Engineer: What surface does this binder cover on its target, a MarR family transcriptional regulator from Bacteroidales?

The target sequence is MKHIPKENIKVSLSVGFLASLQDRHNERYSKHEAFCYLLDKACEHYMPKAVSKEVADELKDFQFVTTKTQLAEDWHWHRATVRQFLEKLAEHGLIHCKEFETKYTIITMIGMKDGNVPTMRNSILEPIIRFTMDSWFNGTSTTEETAVVCGQIVKGAVALSQENNSASTSSDNQLSSDDIATCMIGRLVDCMPLVDEEEHNRLQLRNAIFKFFTRVLNRDWLQLLLLIKELPDIASHGKSASAKLNTAEDMSLFQSLCSAYKACCPTSTVETTAKPVINAKADNHK

The starting minibinder, 65 residues long, is SPNRKMTPLELVQIFFEIREYVFGGSDEDPEDYLQEIFEEYGLTDPDDRQHVSDLLYEVMEYKNQ

Here is the predicted structure of the unmutated complex.
């Protein structure tokens, strides 16, 4: 039987069921108990009474407000331990923290969804995206064909999400075109022949590509795919990008993208004979 | 042809037809519907047929949540 590493296995559980499994025997929280505490507070949209109405009105789904002092008291931890724990969760992409008024932290729990709102899930898109990217990387589909397909996937997924959410009447649960594009760029990075397997570096690359795609390429899939084909040569040989870099922001975003790419492709293996090339098999298409 | 492979554009087009079938309230049996899709797109490769079948049932499961 094939061994599947635990880091490749994902499980979906409701917050309520997970909470029902907790059986606390100690005033001091374990790390698992502390994480479940964060899930519960996000479900409550918890905030201290002293927080202003303006902040309260701006909280989004699965956000809450706390202080590191309050967490330390509730968990029976030192404040430094709380800070380190939150930093580790943020590094793994599990939360986002935003400080305000020097002591308050807005914590966003990443990846939570209301299970009763019918939405198009990323798992439904994965087969289409994987098939599309595999065909591009192995040369079966041209860059131009793949760009058209990427655009159609985004349009169709948004339309399907909006149709399912009409009964809920809230746009808070609808997938935007940028949300779908972020998922597609994530799979694009997963398909790239990168040397470094560290998830943090790949996440930084995904974010850098998304920023460049939206702010410099104006959501042009063809230009993005052409850039992806150029990245190895740009990083290794200093080739100029084909994309137009008209502003200082464009240049800054481009440099950030190149730095993120280089972090995923350390220079120590350039001389290997393995030469996986992004290949559009139908290159004779005009 | 027995060596024909489904293109990514075809799979996306099939996805939107499946969406219409599932959410449009069709009475047609899913296995009969799959055969219509296979014939319409000329899909003969077993792996391509399996991808389409898996997609249909995933969309049906998604609707019934």
């Amino acid at each position: 039987m094939k061994h599947i590493p635990k880091e490749n296995i994902k499980v979906s559980l409701s917050v309520g069921f997970l909470a029902s499994l907790q059986d606390r025997h100690n005033e001091r929280y374990s790390k698992h108990e502390a994480f479940c505490y964060l899930l519960d507070k996000a479900c409550e949209h918890y905030m201290p009474k002293a927080v202003s109405k303006e902040v309260a009105d701006e909280l989004k789904d699965f956000q809450f407000v706390t202080t590191k002092t309050q967490l330390a008291e509730d968990w029976h931890w030192h404040r430094a331990t709380v800070r380190q724990f939150l930093e580790k969760l943020a590094e793994h992409g599990l939360i986002h923290c935003k400080e305000f008024e020097t002591k308050y932290t807005i914590i966003t729990m990443i990846g939570m969804k209301d299970g009763n709102v019918p939405t198009m899930r990323n798992s439904i898109l994965e087969p289409i995206i994987r098939f599309t990217m595999d065909s591009w990387f192995n040369g079966t589909s041209t860059t131009e064909e793949t760009a058209v397909v990427c655009g159609q996937i985004v349009k169709g997924a948004v339309a399907l999400s909006q149709e399912n959410n009409s009964a809920s009447t809230s746009s808070d649960n609808q997938l935007s075109s940028d949300d779908i594009a972020t998922c597609m760029i994530g799979r694009l990075v997963d398909c790239m022949p990168l040397v470094d397997e560290e998830e943090h570096n790949r996440l930084q690359l995904r974010n850098a590509i998304f920023k460049f795609f939206t702010r410099v390429l104006n959501r042009d899939w063809l230009q993005l795919l052409l850039l992806i084909k150029e990245l190895p040569d740009i990083a290794s040989h200093g080739k100029s990008a084909s994309a137009k870099l008209n502003t200082a922001e464009d240049m800054s975003l481009f440099q950030s993208l190149c730095s993120a790419y280089k972090a995923c492709c350390p220079t120590s293996t350039v001389e290997t004979t393995a030469k996986p090339v992004i290949n559009a098999k139908a290159d004779n298409h005009k | 042809s027995p060596n024909r492979k489904m293109t990514p554009l075809e799979l996306v087009q099939i996805f939107f037809e499946i969406r219409e079938y599932v959410f449009g309230g069709s009475d047609e049996d899913p296995e009969d519907y799959l055969q219509e899709i296979f014939e319409e797109y000329g899909l003969t490769d077993p792996d391509d047929r399996q991808h389409v079948s898996d997609l249909l049932y995933e969309v049906m499961e998604y609707k019934n949540q």

Analyst: A largely hydrophobic, helical patch. It includes the target's I124, I128 and F131 on one stretch and V149, G156 and L160 on another, and the binder's first and third helices lie against it. None of these binders has been made or tested, so structures and binding effects alike are predictions.

Engineer: The starting design is our baseline. Does Y62T do anything to binding?

Analyst: Yes, it is predicted to weaken it. The binder's Y62, on helix 3, rests against the target's M120, I124 and N164. With threonine there is no reliable pose, perhaps because the short side chain cannot span that surface.

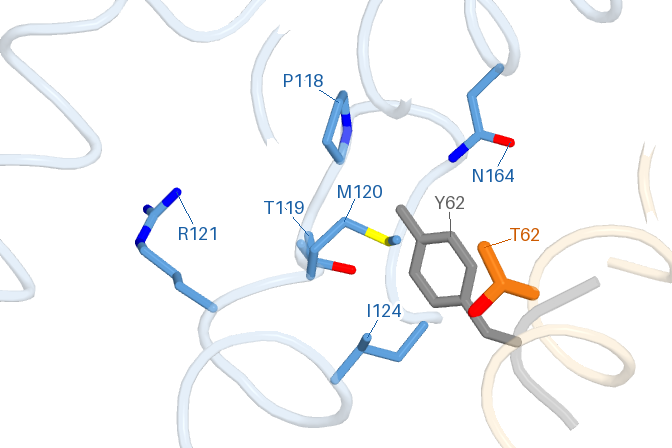
Y62T near the target's M120, I124 and N164, with the old side chain gray, the new one orange and target residues blue. Here and below, any dashes link polar atoms that lie close in one sampled model; the text follows the consensus of the predictions, so the two can differ.

Engineer: Does Y62H, which keeps a ring, improve binding?

Analyst: No, predicted binding is worse, and the placement is again uncertain. Histidine is smaller and more polar than tyrosine, so it may cover the target's M120 and I124 poorly.

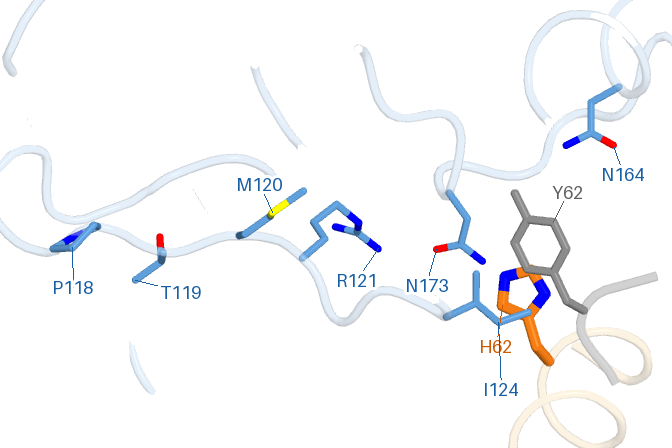
Y62H with the target's M120, I124, N164 and N173.

Engineer: Does F15Y/L55V show enhanced affinity over the baseline?

Analyst: No, computed affinity is diminished. The binder's F15, on helix 1, touches the target's I124, I128 and L160, while its L55, on helix 3, meets I128. The variant has no dependable pose. Either a hydroxyl among hydrophobic neighbors or a shortened side chain could be responsible.

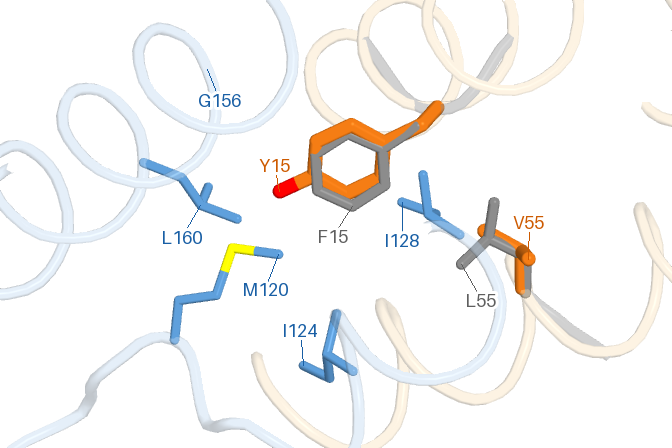
F15Y/L55V laid onto the earlier pose, near the target's I124, I128 and L160.

Engineer: Should I expect P8I to boost binding?

Analyst: No, expect a decline. The binder's P8, early in helix 1, nestles among the target's F131, T132, S135 and V149. Isoleucine leaves the docking unresolved, suggesting that proline's compact shape matters.

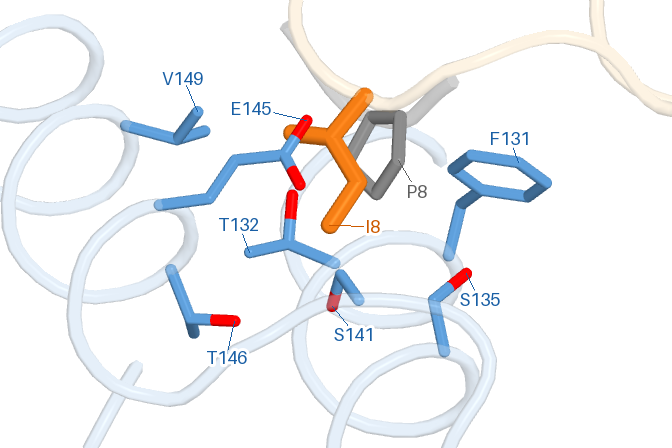
P8I with the target's F131, T132, S135 and V149.

Engineer: Is F15H a poorer binder than the baseline?

Analyst: Yes, it is modelled as poorer, with no trustworthy pose. The target's I124, I128 and L160 offer a polar ring no side-chain hydrogen bonds, which may be why phenylalanine suits them better.

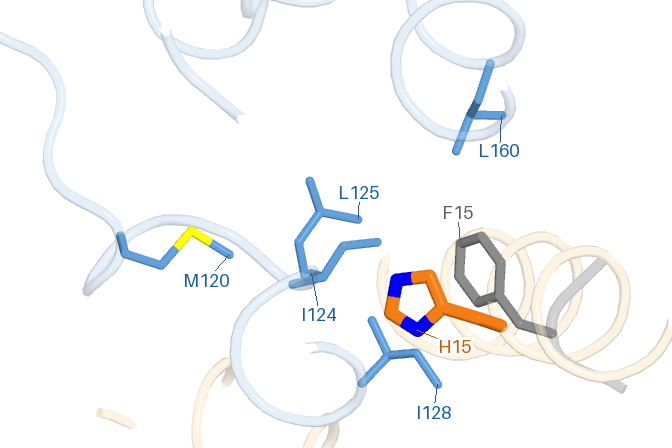
F15H with the target's I124, I128 and L160.

Engineer: Does the binder do better with Y62I?

Analyst: No, it is predicted to bind worse, and its position is unclear. Hydrophobicity alone seems insufficient beside the target's M120, I124 and N164. Together with threonine and histidine, this points to a need for tyrosine's long, broad side chain.

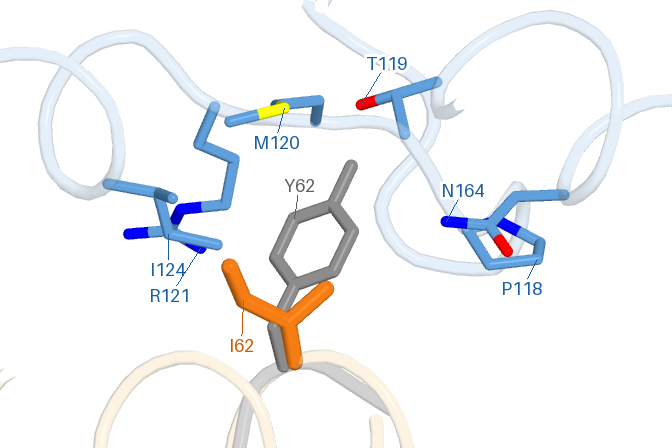
Y62I laid onto the earlier pose, near the target's M120, I124 and N164.

Engineer: Does P8K have any effect?

Analyst: Yes, it weakens predicted binding and yields no settled pose. Lysine brings length and charge to the site by the target's F131 and V149. Like isoleucine, it also lacks proline's rigid ring, which may help start the helix.

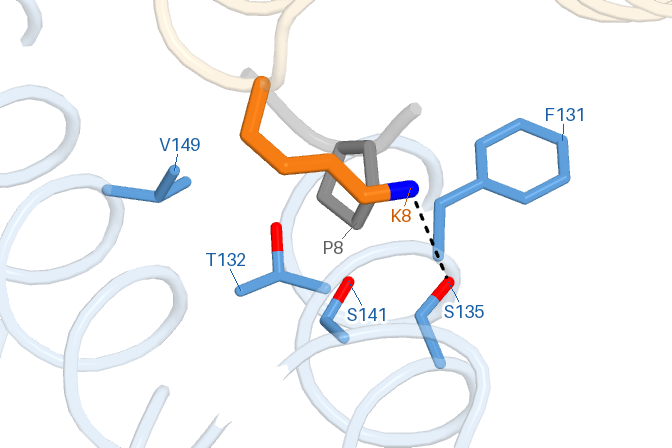
P8K with the target's F131, T132, S135 and V149.

Engineer: Does R4K improve binding?

Analyst: Yes, in the predictions, and it becomes the baseline. Neither residue, in the binder's opening loop, keeps a stable contact with the target. The binder's F23 gains contact with the target's E163, but the contacts don't explain how this mutation helps.

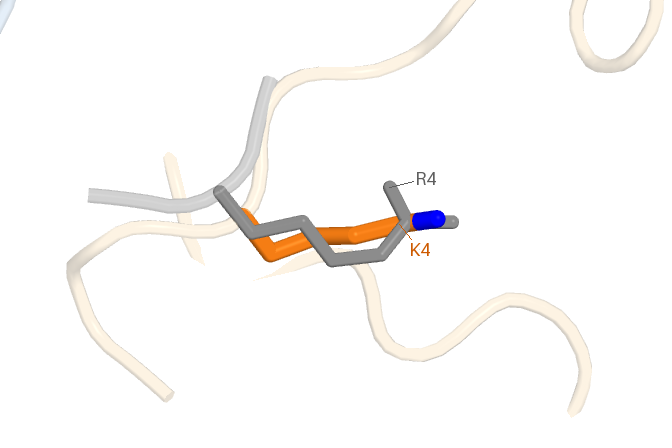
R4K with the old binder laid onto the new pose, and no target residue close enough to draw.

Engineer: Does L11I enhance affinity over this baseline?

Analyst: No, computed affinity is greatly diminished. The binder's L11, on helix 1, fits against the target's I128 and F131, and the variant cannot be placed with confidence. Isoleucine is the same size but branches nearer the backbone, so shape is the likely problem.

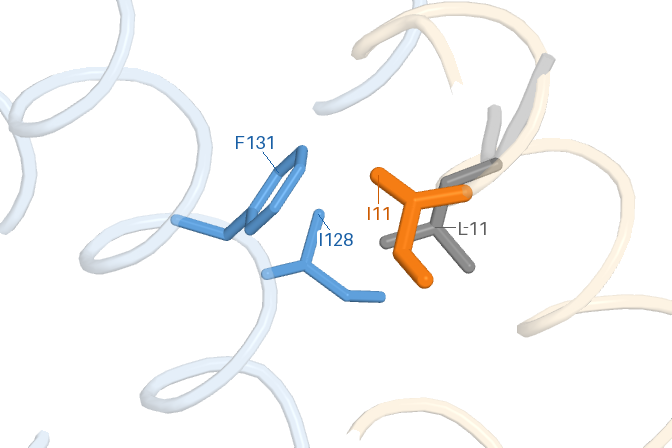
L11I with the target's I128 and F131.

Engineer: Should I expect a boost from E58A/V59I?

Analyst: Yes, a large one is predicted, and this step sets the new baseline. On helix 3, A58 gives up glutamate's hydrogen bond to the target's S123 but still touches it. I59 keeps valine's contact with the target's I124 and also reaches L160. Elsewhere, the binder's L55 gains the target's I124, and its Q65 hydrogen-bonds to the backbone of P118. Fuller hydrophobic packing plausibly outweighs the lost bond, though neither mutation can be credited alone.

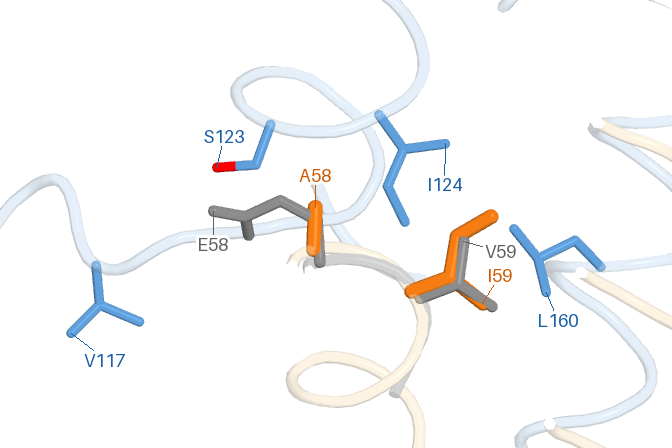
E58A/V59I with the target's S123, I124 and L160.

Engineer: Is M6L/T7D/L9M/F16Q a poorer binder?

Analyst: Yes, the prediction is poorer. In the opening loop, L6 still meets the target's F131 and D7 only grazes it, as before. On helix 1, M9 adds the target's V148 to V149, but Q16 loses phenylalanine's hold on Q152 and G156. The binder's F15 and L55 also lose the target's I124, while A58 shifts from S123 onto it. Removing the ring may be the main cost, but this step doesn't isolate it.

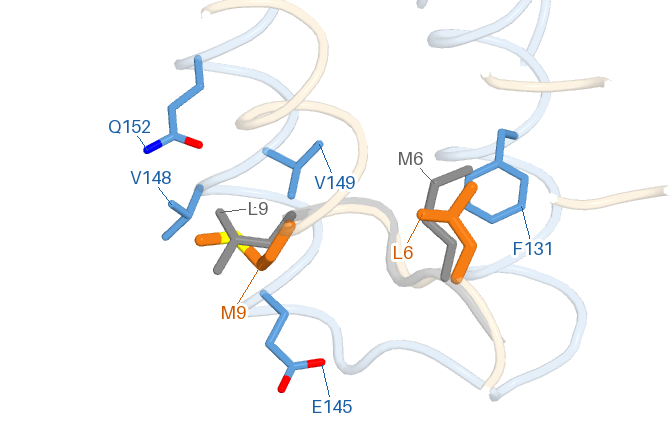
M6L and L9M with the target's F131, V148 and V149.

Engineer: Does the binder bind better with L9A/I59Y?

Analyst: No, it is computed to be far worse. A9 only brushes the target's V149, which leucine covered, while Y59 still meets I124 and L160. The binder's F16 loses the target's Q152, and its Y62 loses hydrogen bonds to N164 and N173. Tyrosine's bulk may displace helix 3, alanine may leave a gap, or both.

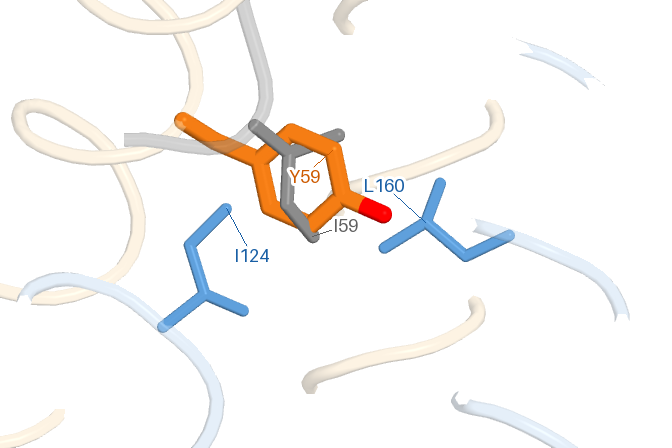
I59Y with the target's I124 and L160.

Engineer: Does R19I/E28M/F38Y/H51F do anything to binding?

Analyst: Yes, it strengthens predicted binding and is carried forward. On helix 1, I19 gives up arginine's salt bridge to the target's E163, keeps L160 and adds G156. On helix 3, F51 extends histidine's contact with the target's F131 to P127. Positions 28, in a loop, and 38, on helix 2, have no lasting target contact before or after. Greater nonpolar coverage may explain the gain, which belongs to the group.

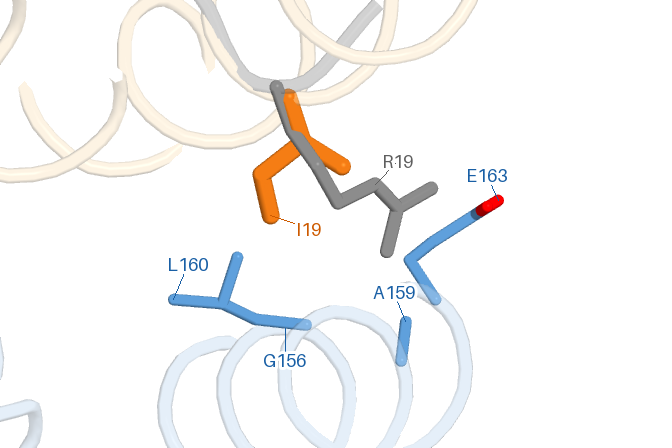
R19I with the target's G156, L160 and E163.

Engineer: Does E61M improve binding?

Analyst: No, it is predicted to be roughly neutral, so the baseline stays. Methionine reaches from helix 3 to the target's P118, where glutamate had no steady contact. That loop may be too peripheral to add much.

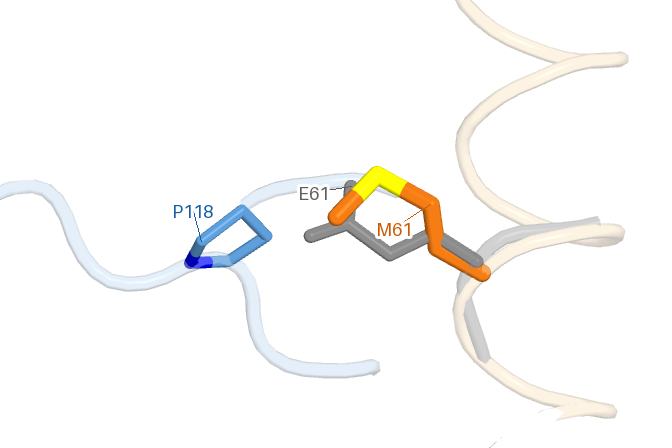
E61M with the target's P118.

Engineer: Which design comes out best?

Analyst: The one carrying R4K/R19I/E28M/F38Y/H51F/E58A/V59I. It is predicted to bind far better than the start, with a confidently modelled interface.

Its sequence is SPNKKMTPLELVQIFFEIIEYVFGGSDMDPEDYLQEIYEEYGLTDPDDRQFVSDLLYAIMEYKNQ

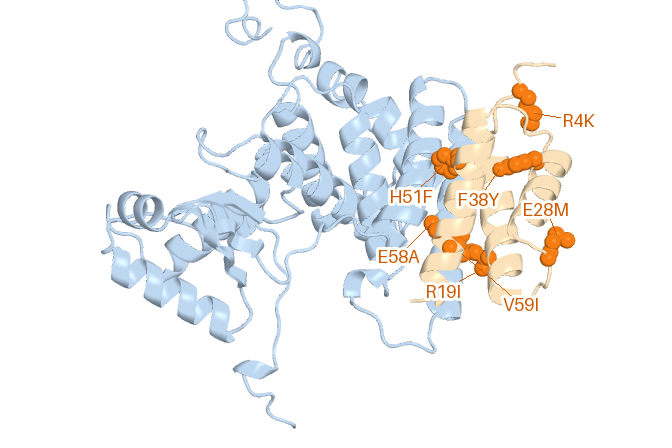
The final complex, with the target pale blue, the binder pale orange and side chains that differ from the start as orange spheres.

Engineer: What does this target want from a binder?

Analyst: The predictions favor closely fitted nonpolar side chains over the target's I124, I128, F131 and L160. On the binder, that means compact proline at 8, leucine at 11, phenylalanine at 15 and tyrosine at 62, which also hydrogen-bonds to the target's N164 and N173. With evidence only from combined mutations, they also favor keeping L9, F16 and L55, with isoleucine at 19 and 59, phenylalanine at 51 and alanine at 58.

They disfavor polar rings at 15, smaller residues at 62, branching near the backbone at 11, larger residues at 8 and possibly a bulky ring at 59. The original salt bridge to the target's E163 and hydrogen bond to S123 both appear dispensable.